Interviewer: The starting design is a nanobody against a helix-turn-helix protein from Sphingobacteriaceae.

Target: MDRNIELKVKNVVNNIKRVRKYRNYTQQYVAAKLSISQNTYSKIELGITGLTLECLFQIAVVLDVKVDWLLTIERPTGKDMDSHATLHLIM

Nanobody: QVQLQESGGGLVQAGGSLRLSCAASGSISGLNKMTWYRQAPGKQREWVATMTDEGSTSYASSVEGRFTLSRDNAKNTVYLQMNSLKPEDTAVYYCNLKELTSSYWGQGTQVTVSS

Computed backbone of the complex, before any changes:
């Protein structure tokens, strides 16, 4: 898998985790709604198990979030420029 | 209900700078993403840059190193500093706010870069 695609997928699963935590849902709760084990769901959020398109849509329904929001991800920028920009924003 | 107001567009010579503003009125909830898009005449709308509620930023390769996002939390405003402008940056720039279940658009602000 292309390195950029791997990073994009990891950012999408991180967005899923962020929405789940924001809604105060446990992994067990979401897994139950998807009719899968909590262990299987945990692997999805860790990026270990592949995320199918169908699963993504089902997760979006369970979390009550637009798929568009989950797919809006940050891309890495140049490391040196990122370091300077990040410090400036923090200040 | 959120309303977005873009400002700061105008005419500038190549190599010049502009600072766009996107001000949000009303309450902005939780997880959100503020994105700049642009659309040149006869072209599809293109993604320019995104800032998250946590302050993370990302940029299109065509503007990286020249454009910088920042925000003023007191004013609920995100800024796009555009430096080293080129004629190909000429477009209407739109601000978009995505919340978990809602999305809002500004009216757009024209940026024209003359050679």
């Amino acid at each position: 898998m292309d390195r950029n695609i791997e990073l994009k997928v990891k950012n999408v699963v991180n967005n899923i985790k962020r929405v789940r935590k924001y809604r105060n849902y446990t992994q067990q709760y979401v897994a139950a709604k998807l009719s899968i084990s909590q262990n299987t769901y945990s692997k999805i959020e860790l990026g270990i198990t592949g995320l199918t398109l169908e699963c993504l849509f089902q997760i979006a329904v369970v979390l009550d979030v637009k798929v568009d929001w989950l797919l809006t991800i940050e891309r890495p920028t140049g490391k040196d420029m990122d370091s300077h920009a990040t410090l400036h924003l923090i200040m | 209900q959120v309303q977005l107001q873009e400002s700061g567009g105008g005419l500038v010579q190549a190599g010049g700078s502009l600072r766009l503003s996107c001000a949000a009125s009303g309450s902005i909830s939780g997880l959100n993403k503020m994105t700049w898009y642009r659309q040149a005449p006869g072209k599809q709308r293109e993604w320019v840059a995104t800032m998250t509620d946590e302050g993370s930023t990302s940029y299109a390769s065509s503007v990286e190193g020249r454009f910088t996002l920042s925000r003023d939390n007191a004013k609920n405003t995100v800024y796009l500093q555009m430096n080293s402008l080129k004629p190909e940056d000429t477009a209407v720039y739109y601000c978009n706010l995505k919340e978990l279940t809602s999305s809002y658009w500004g009216q757009g602000t024209q940026v024209t870069v003359s050679s």

Numbering each chain sequentially, how does the binder sit?

Designer: Every structure and binding effect here is computed, not measured. Binder L31 in CDR1 and L100 in CDR3 share a patch formed by target V19, Y22 and W69. L100 also touches target V65 and makes a backbone hydrogen bond with target K66. In CDR2, D53 and E54 form salt bridges with target R18.

Interviewer: The first step is E54D with L100P, at that salt bridge and that patch. Keep, cut or indifferent?

Designer: Cut; predicted binding worsens, and no reliable pose emerges. Proline lacks a backbone NH, which may spoil the pairing with target K66, though the shorter acid could also matter.

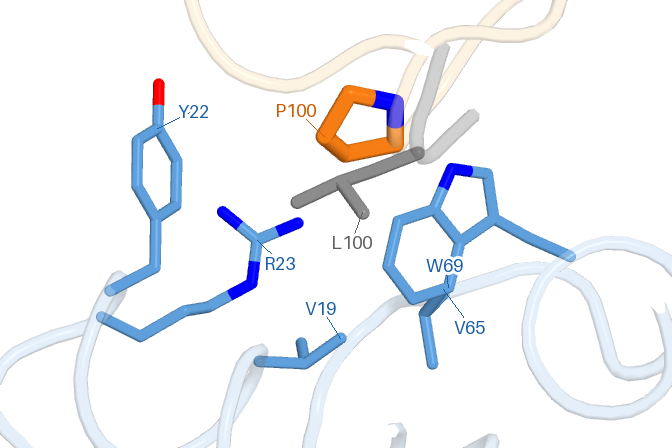
L100P on the earlier pose, old side chain gray and new orange, with target V19, Y22 and W69 blue. Each close-up shows one of several predicted models, with close polar atoms joined by dashes; a bond that most other predictions lack is treated as absent in the text.

Interviewer: Binder N32 grazes target W69, which L100 rests against. Might N32V with L100A bind more poorly?

Designer: Yes, far poorer binding is expected, with no dependable placement. Alanine probably leaves much of leucine's space empty.

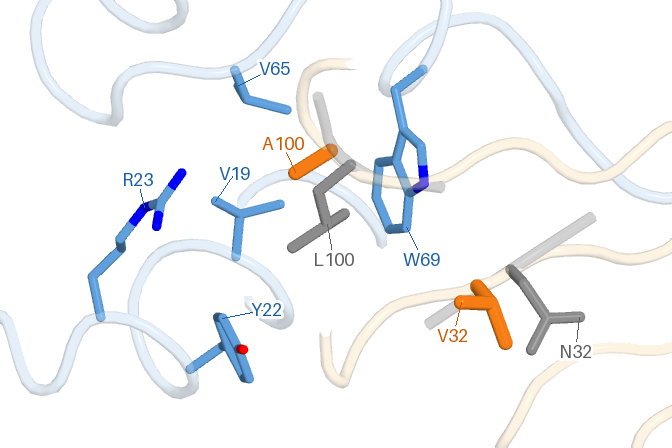
L100A and N32V with target V19, Y22 and W69.

Interviewer: Binder T52 lies against target E74, and E99 brushes target W69. Could T52Y with E99W cost some grip?

Designer: Yes, the predicted grip loosens sharply. The pose is uncertain, but either large ring might crowd the interface.

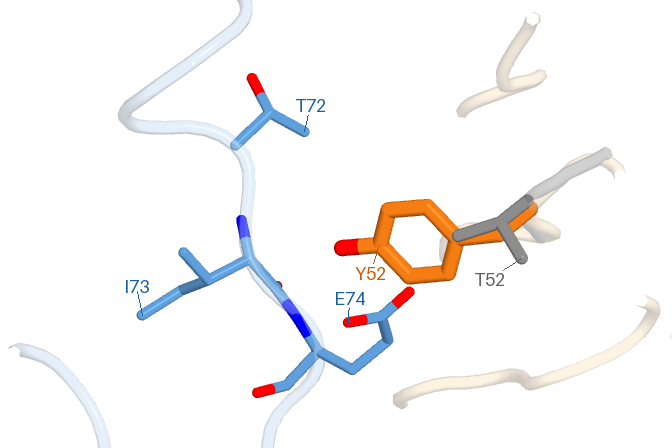
T52Y on the earlier pose, with target T72, I73 and E74.

Interviewer: Binder E54 pairs with target R18, S58 touches target E74 and R75, and K98 meets target D68. After E54Q, S58N and K98H, does binding go down?

Designer: Yes, in the prediction, and the pose is unclear. Removing charges that face oppositely charged partners is a plausible cause.

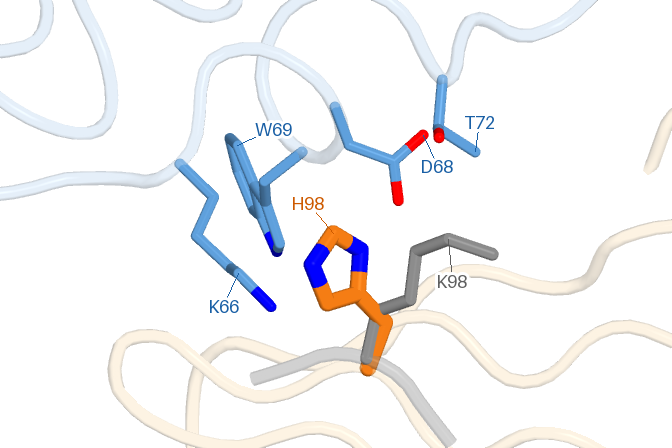
K98H on the earlier pose, with target D68, W69 and T72.

Interviewer: Binder G30 skims target Y22, and T52 contacts target E74. What happens with G30A and T52Y?

Designer: Predicted binding deteriorates greatly, without a settled pose. Tyrosine at 52 now features in two large losses, suggesting a poor fit, though it is never changed alone.

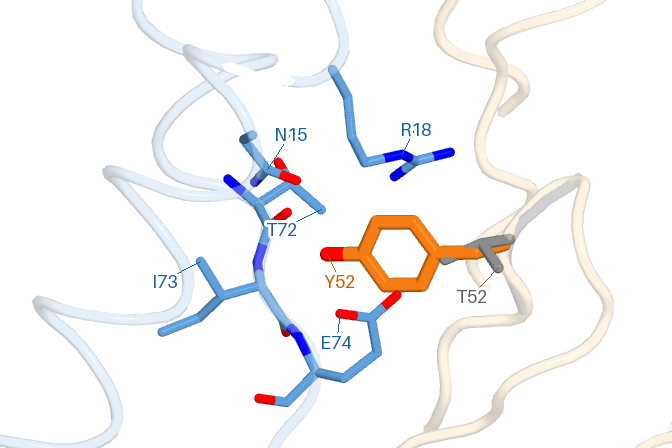
T52Y on the earlier pose, with target N15, R18 and E74.

Interviewer: Binder L31 nestles among target R18, V19, Y22 and W69, while S102 hardly reaches target K66. Your call on L31T with S102Y?

Designer: Cut; computed binding is much worse. No placement is trustworthy, but a small, polar threonine would probably cover that greasy patch poorly.

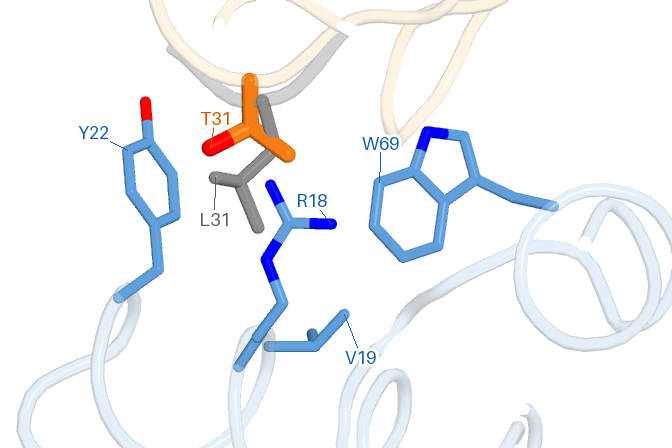
L31T on the earlier pose, with target R18, V19, Y22 and W69.

Interviewer: Binder S58 meets target E74 and R75, and L100 occupies the hydrophobic patch. Might S58L with L100R weaken binding?

Designer: Yes, much weaker binding is expected, with the pose unresolved. Burying arginine's charge among nonpolar groups would likely be costly.

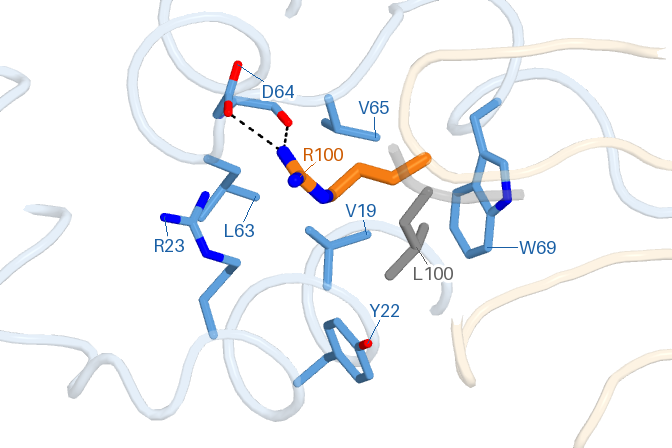
L100R with target V19, Y22, R23 and W69.

Interviewer: Binder G30 grazes target Y22, K33 hydrogen-bonds to the backbone of target W69 and T72, and D53 pairs with target R18. Could G30R, K33R and D53A loosen the grip?

Designer: Yes, the modelled grip loosens, and the contacts are uncertain. Losing an acid and adding positive charge may be unfavorable near target R18.

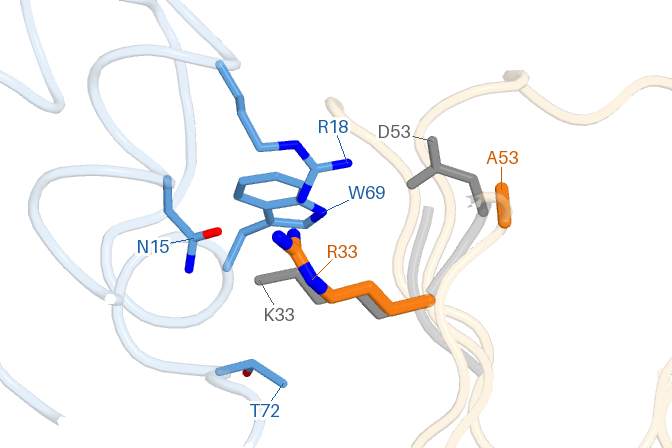
K33R and D53A on the earlier pose, with target R18, W69 and T72.

Interviewer: Binder K33 has those same backbone bonds, and S102 brushes target K66. After K33R with S102L, does binding fall?

Designer: Yes, steeply in the prediction, with no convincing pose. Arginine's broad tip may not fit where lysine's does, but the leucine could share the blame.

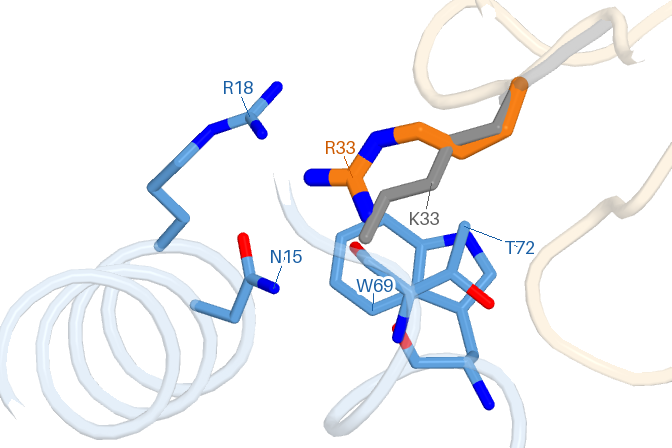
K33R on the earlier pose, with target N15, R18, W69 and T72.

Interviewer: Binder T52 and S56 lean on target E74, and T57 skims target R75. What do T52K, S56T and T57M do?

Designer: Binding is expected to deteriorate badly. Lysine near a glutamate sounds attractive, and without a reliable pose the contacts don't explain the loss.

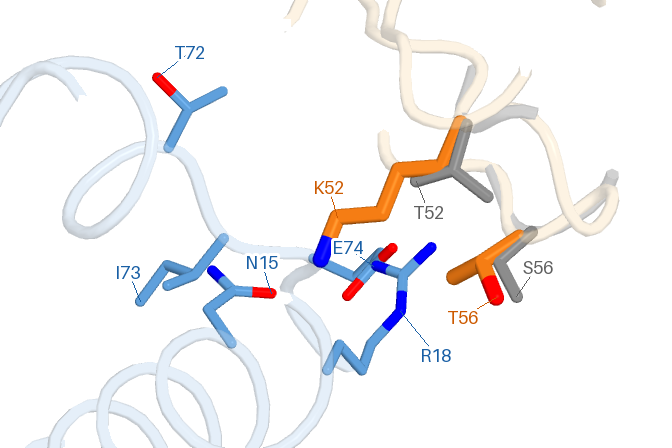
T52K and S56T on the earlier pose, with target R18, I73 and E74.

Interviewer: Binder T52 touches target E74, T57 grazes target R75, and K98 lies against target D68. Keep or cut T52S, T57Q and K98R?

Designer: Keep; predicted binding improves, making this the best design so far. Binder R98 forms a salt bridge with target D68, and Q57 pairs backbones with target R75. Binder S52 eases away from target E74, which binder K33 and T50 now touch, while S58 leaves target R75. The new polar bonds may help, but no change is isolated.

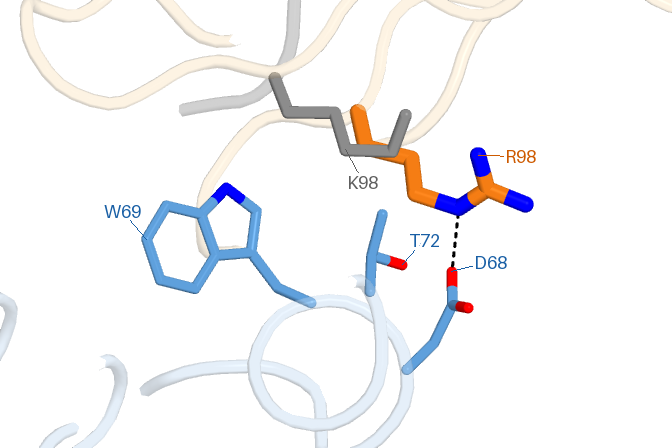
K98R with target D68, W69 and T72.

Interviewer: In that design, K33 bonds to target N15, W69, T72 and E74, but sits near the positive target R18. Binder S58 hydrogen-bonds to the backbone of target I73. Might K33Q with S58G bind more poorly?

Designer: No, it is predicted to bind better, and both carry forward. The pose shifts: binder Q33 meets target I73 and bonds to the backbone of target E74, while G58 only brushes target P76 and G78. Binder T50 and S52 settle against target P76, and W47 reaches target M81. Binder Q57 loses its backbone bond, and E54 leaves target R18. Relieved repulsion and fresh packing may outweigh the lost bonds.

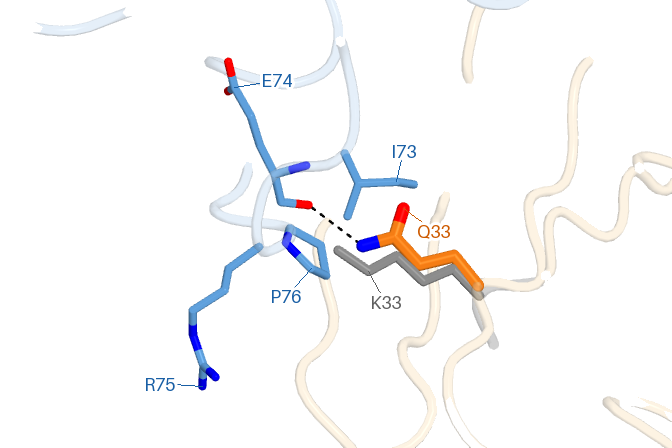
K33Q, the old binder laid onto the new pose, with target I73, E74 and P76.

Interviewer: Binder Y59 skims target G78 and K79, and T101 rests on target D64. Could Y59T with T101W cost grip?

Designer: Yes, a great deal of predicted grip, and the placement becomes doubtful. Tryptophan may be too bulky and nonpolar beside that acid.

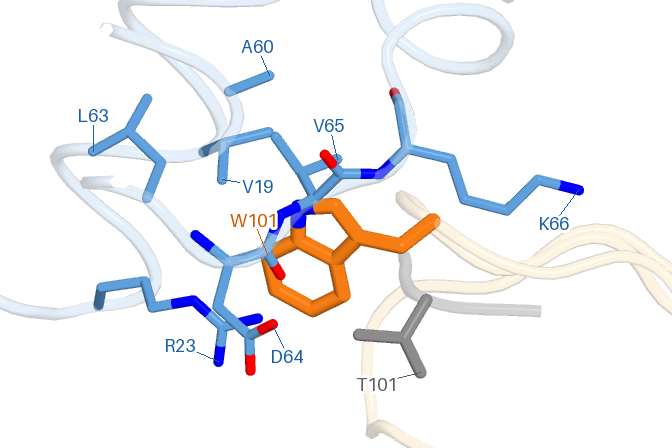
T101W on the earlier pose, with target R23, D64 and K66.

Interviewer: Binder R98 bonds to target D68 and T72, L100 fills the patch, and T101 touches target D64. After R98W, L100M and T101K, does binding drop?

Designer: Yes, computed binding drops a long way, leaving no clear pose. Tryptophan cannot keep the salt bridge, which probably contributes.

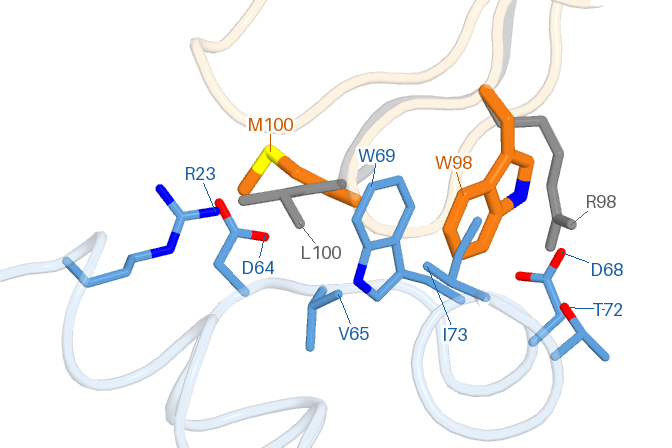
R98W and L100M on the earlier pose, with target V65, D68 and W69.

Interviewer: Binder S29 grazes target Y22, S56 bonds to target R75 and touches target P76, and L100 sits in the patch. What happens with S29D, S56N and L100F?

Designer: Predicted binding deteriorates severely. The contacts are unresolved, but a rigid ring may not fit where branched leucine does.

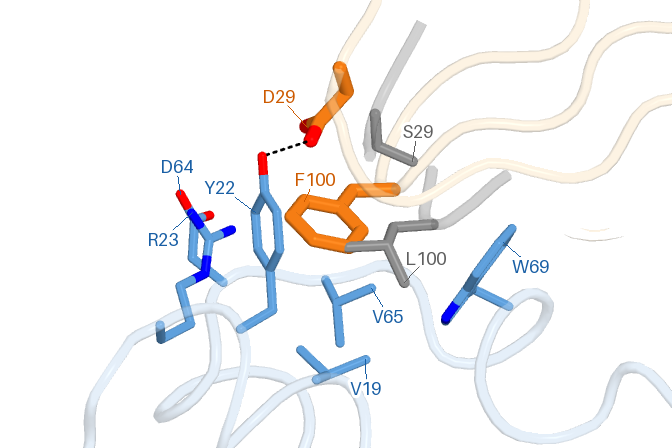
L100F and S29D with target V19, Y22 and W69.

Interviewer: Binder D53 now only brushes target R18, and T101 still meets target D64. Your call on D53G with T101V?

Designer: Cut; expected binding is far worse, with no firm pose. Valine keeps threonine's shape but loses its hydroxyl, while glycine removes a charge and adds flexibility. Either could matter.

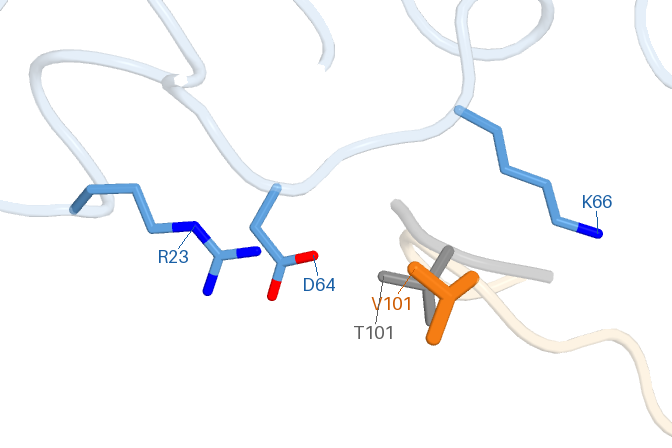
T101V with target R23, D64 and K66.

Interviewer: Binder S29 and Q57 lightly touch target Y22 and P76 respectively, and L100 holds the patch. Might S29Y, Q57D and L100Y bind less well?

Designer: Yes, far less well by prediction, and the pose is unreliable. Tyrosine at 100 may share phenylalanine's suspected shape problem.

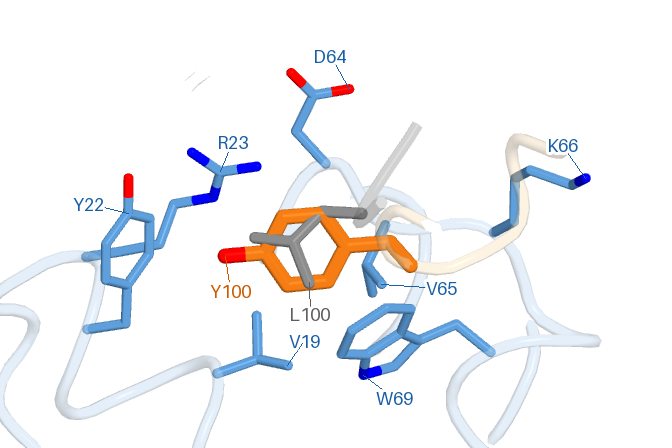
L100Y on the earlier pose, with target V19, Y22 and W69.

Interviewer: Binder Y59 grazes target G78 and K79, and N96 has no consistent contact. Could Y59K with N96Y loosen the grip?

Designer: No, the predicted grip tightens, and both join the best design so far. Binder Y96 lies against target M91, K59 remains peripheral, and S56 gains packing with target R75. An aromatic ring suits methionine's sulfur, so that may be the gain, though the lysine could contribute.

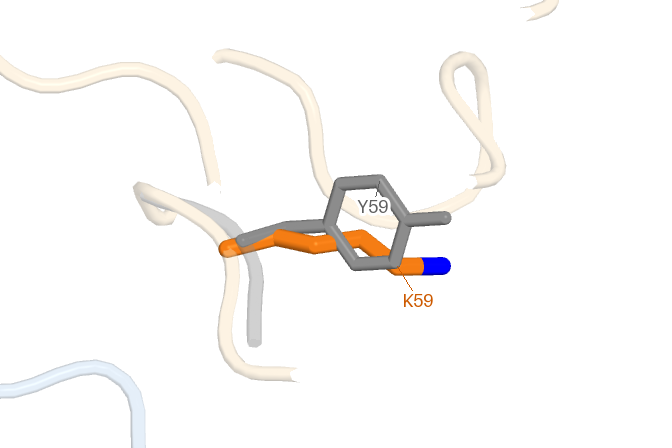
Y59K, with no target residue near enough to draw.

Interviewer: Binder G30 now bonds through its backbone to target Y22, T50 touches target P76, and L100 remains in the patch. What happens with G30L, T50R and L100M?

Designer: Modelled binding deteriorates greatly, with no credible pose. Larger residues at 30 and 50 may crowd their partners, and methionine may fit less snugly than leucine.

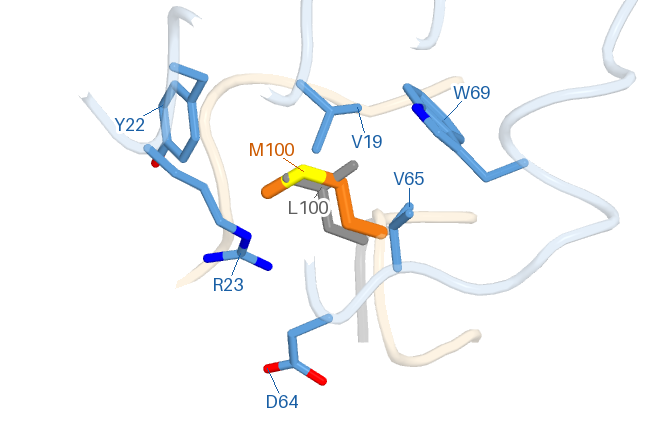
L100M with target V19, Y22, V65 and W69.

Interviewer: Which design is best overall?

Designer: The one carrying K33Q, T52S, T57Q, S58G, Y59K, N96Y and K98R. It is predicted to bind far better than the start, with moderate confidence in its interface.

Its sequence: QVQLQESGGGLVQAGGSLRLSCAASGSISGLNQMTWYRQAPGKQREWVATMSDEGSQGKASSVEGRFTLSRDNAKNTVYLQMNSLKPEDTAVYYCYLRELTSSYWGQGTQVTVSS

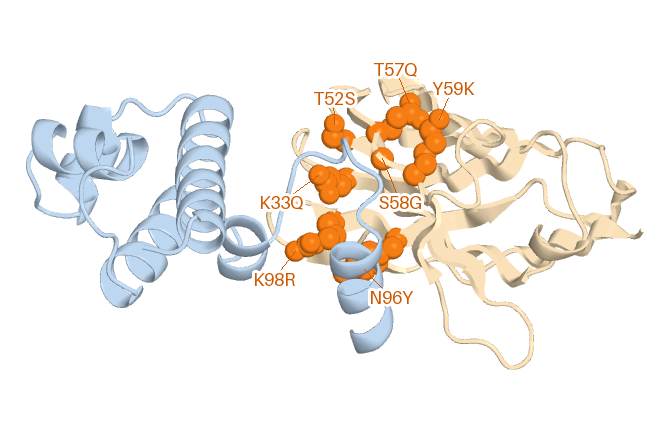
The final complex, target pale blue and binder pale orange, with changed side chains as orange spheres.

Interviewer: What does this target want from a binder?

Designer: The predictions favor leucines at binder 31 and 100 against target V19, Y22 and W69. Around them, they favor arginine at 98 for target D68, aspartate at 53 for target R18, neutral glutamine at 33 for the backbone of target E74, and threonine at 101 beside target D64. Small residues at binder 50, 52, 56 and 58 suit the loop around target P76. Binder aromatics cover the target's tail: W47 on target M81, Y37 on target L87, and Y96 and W105 on target M91.

They disfavor variants that replace either leucine, put arginine at 33, or add bulk at 30, 50, 52 or 101. Every step combines changes, so each single-position preference remains an inference.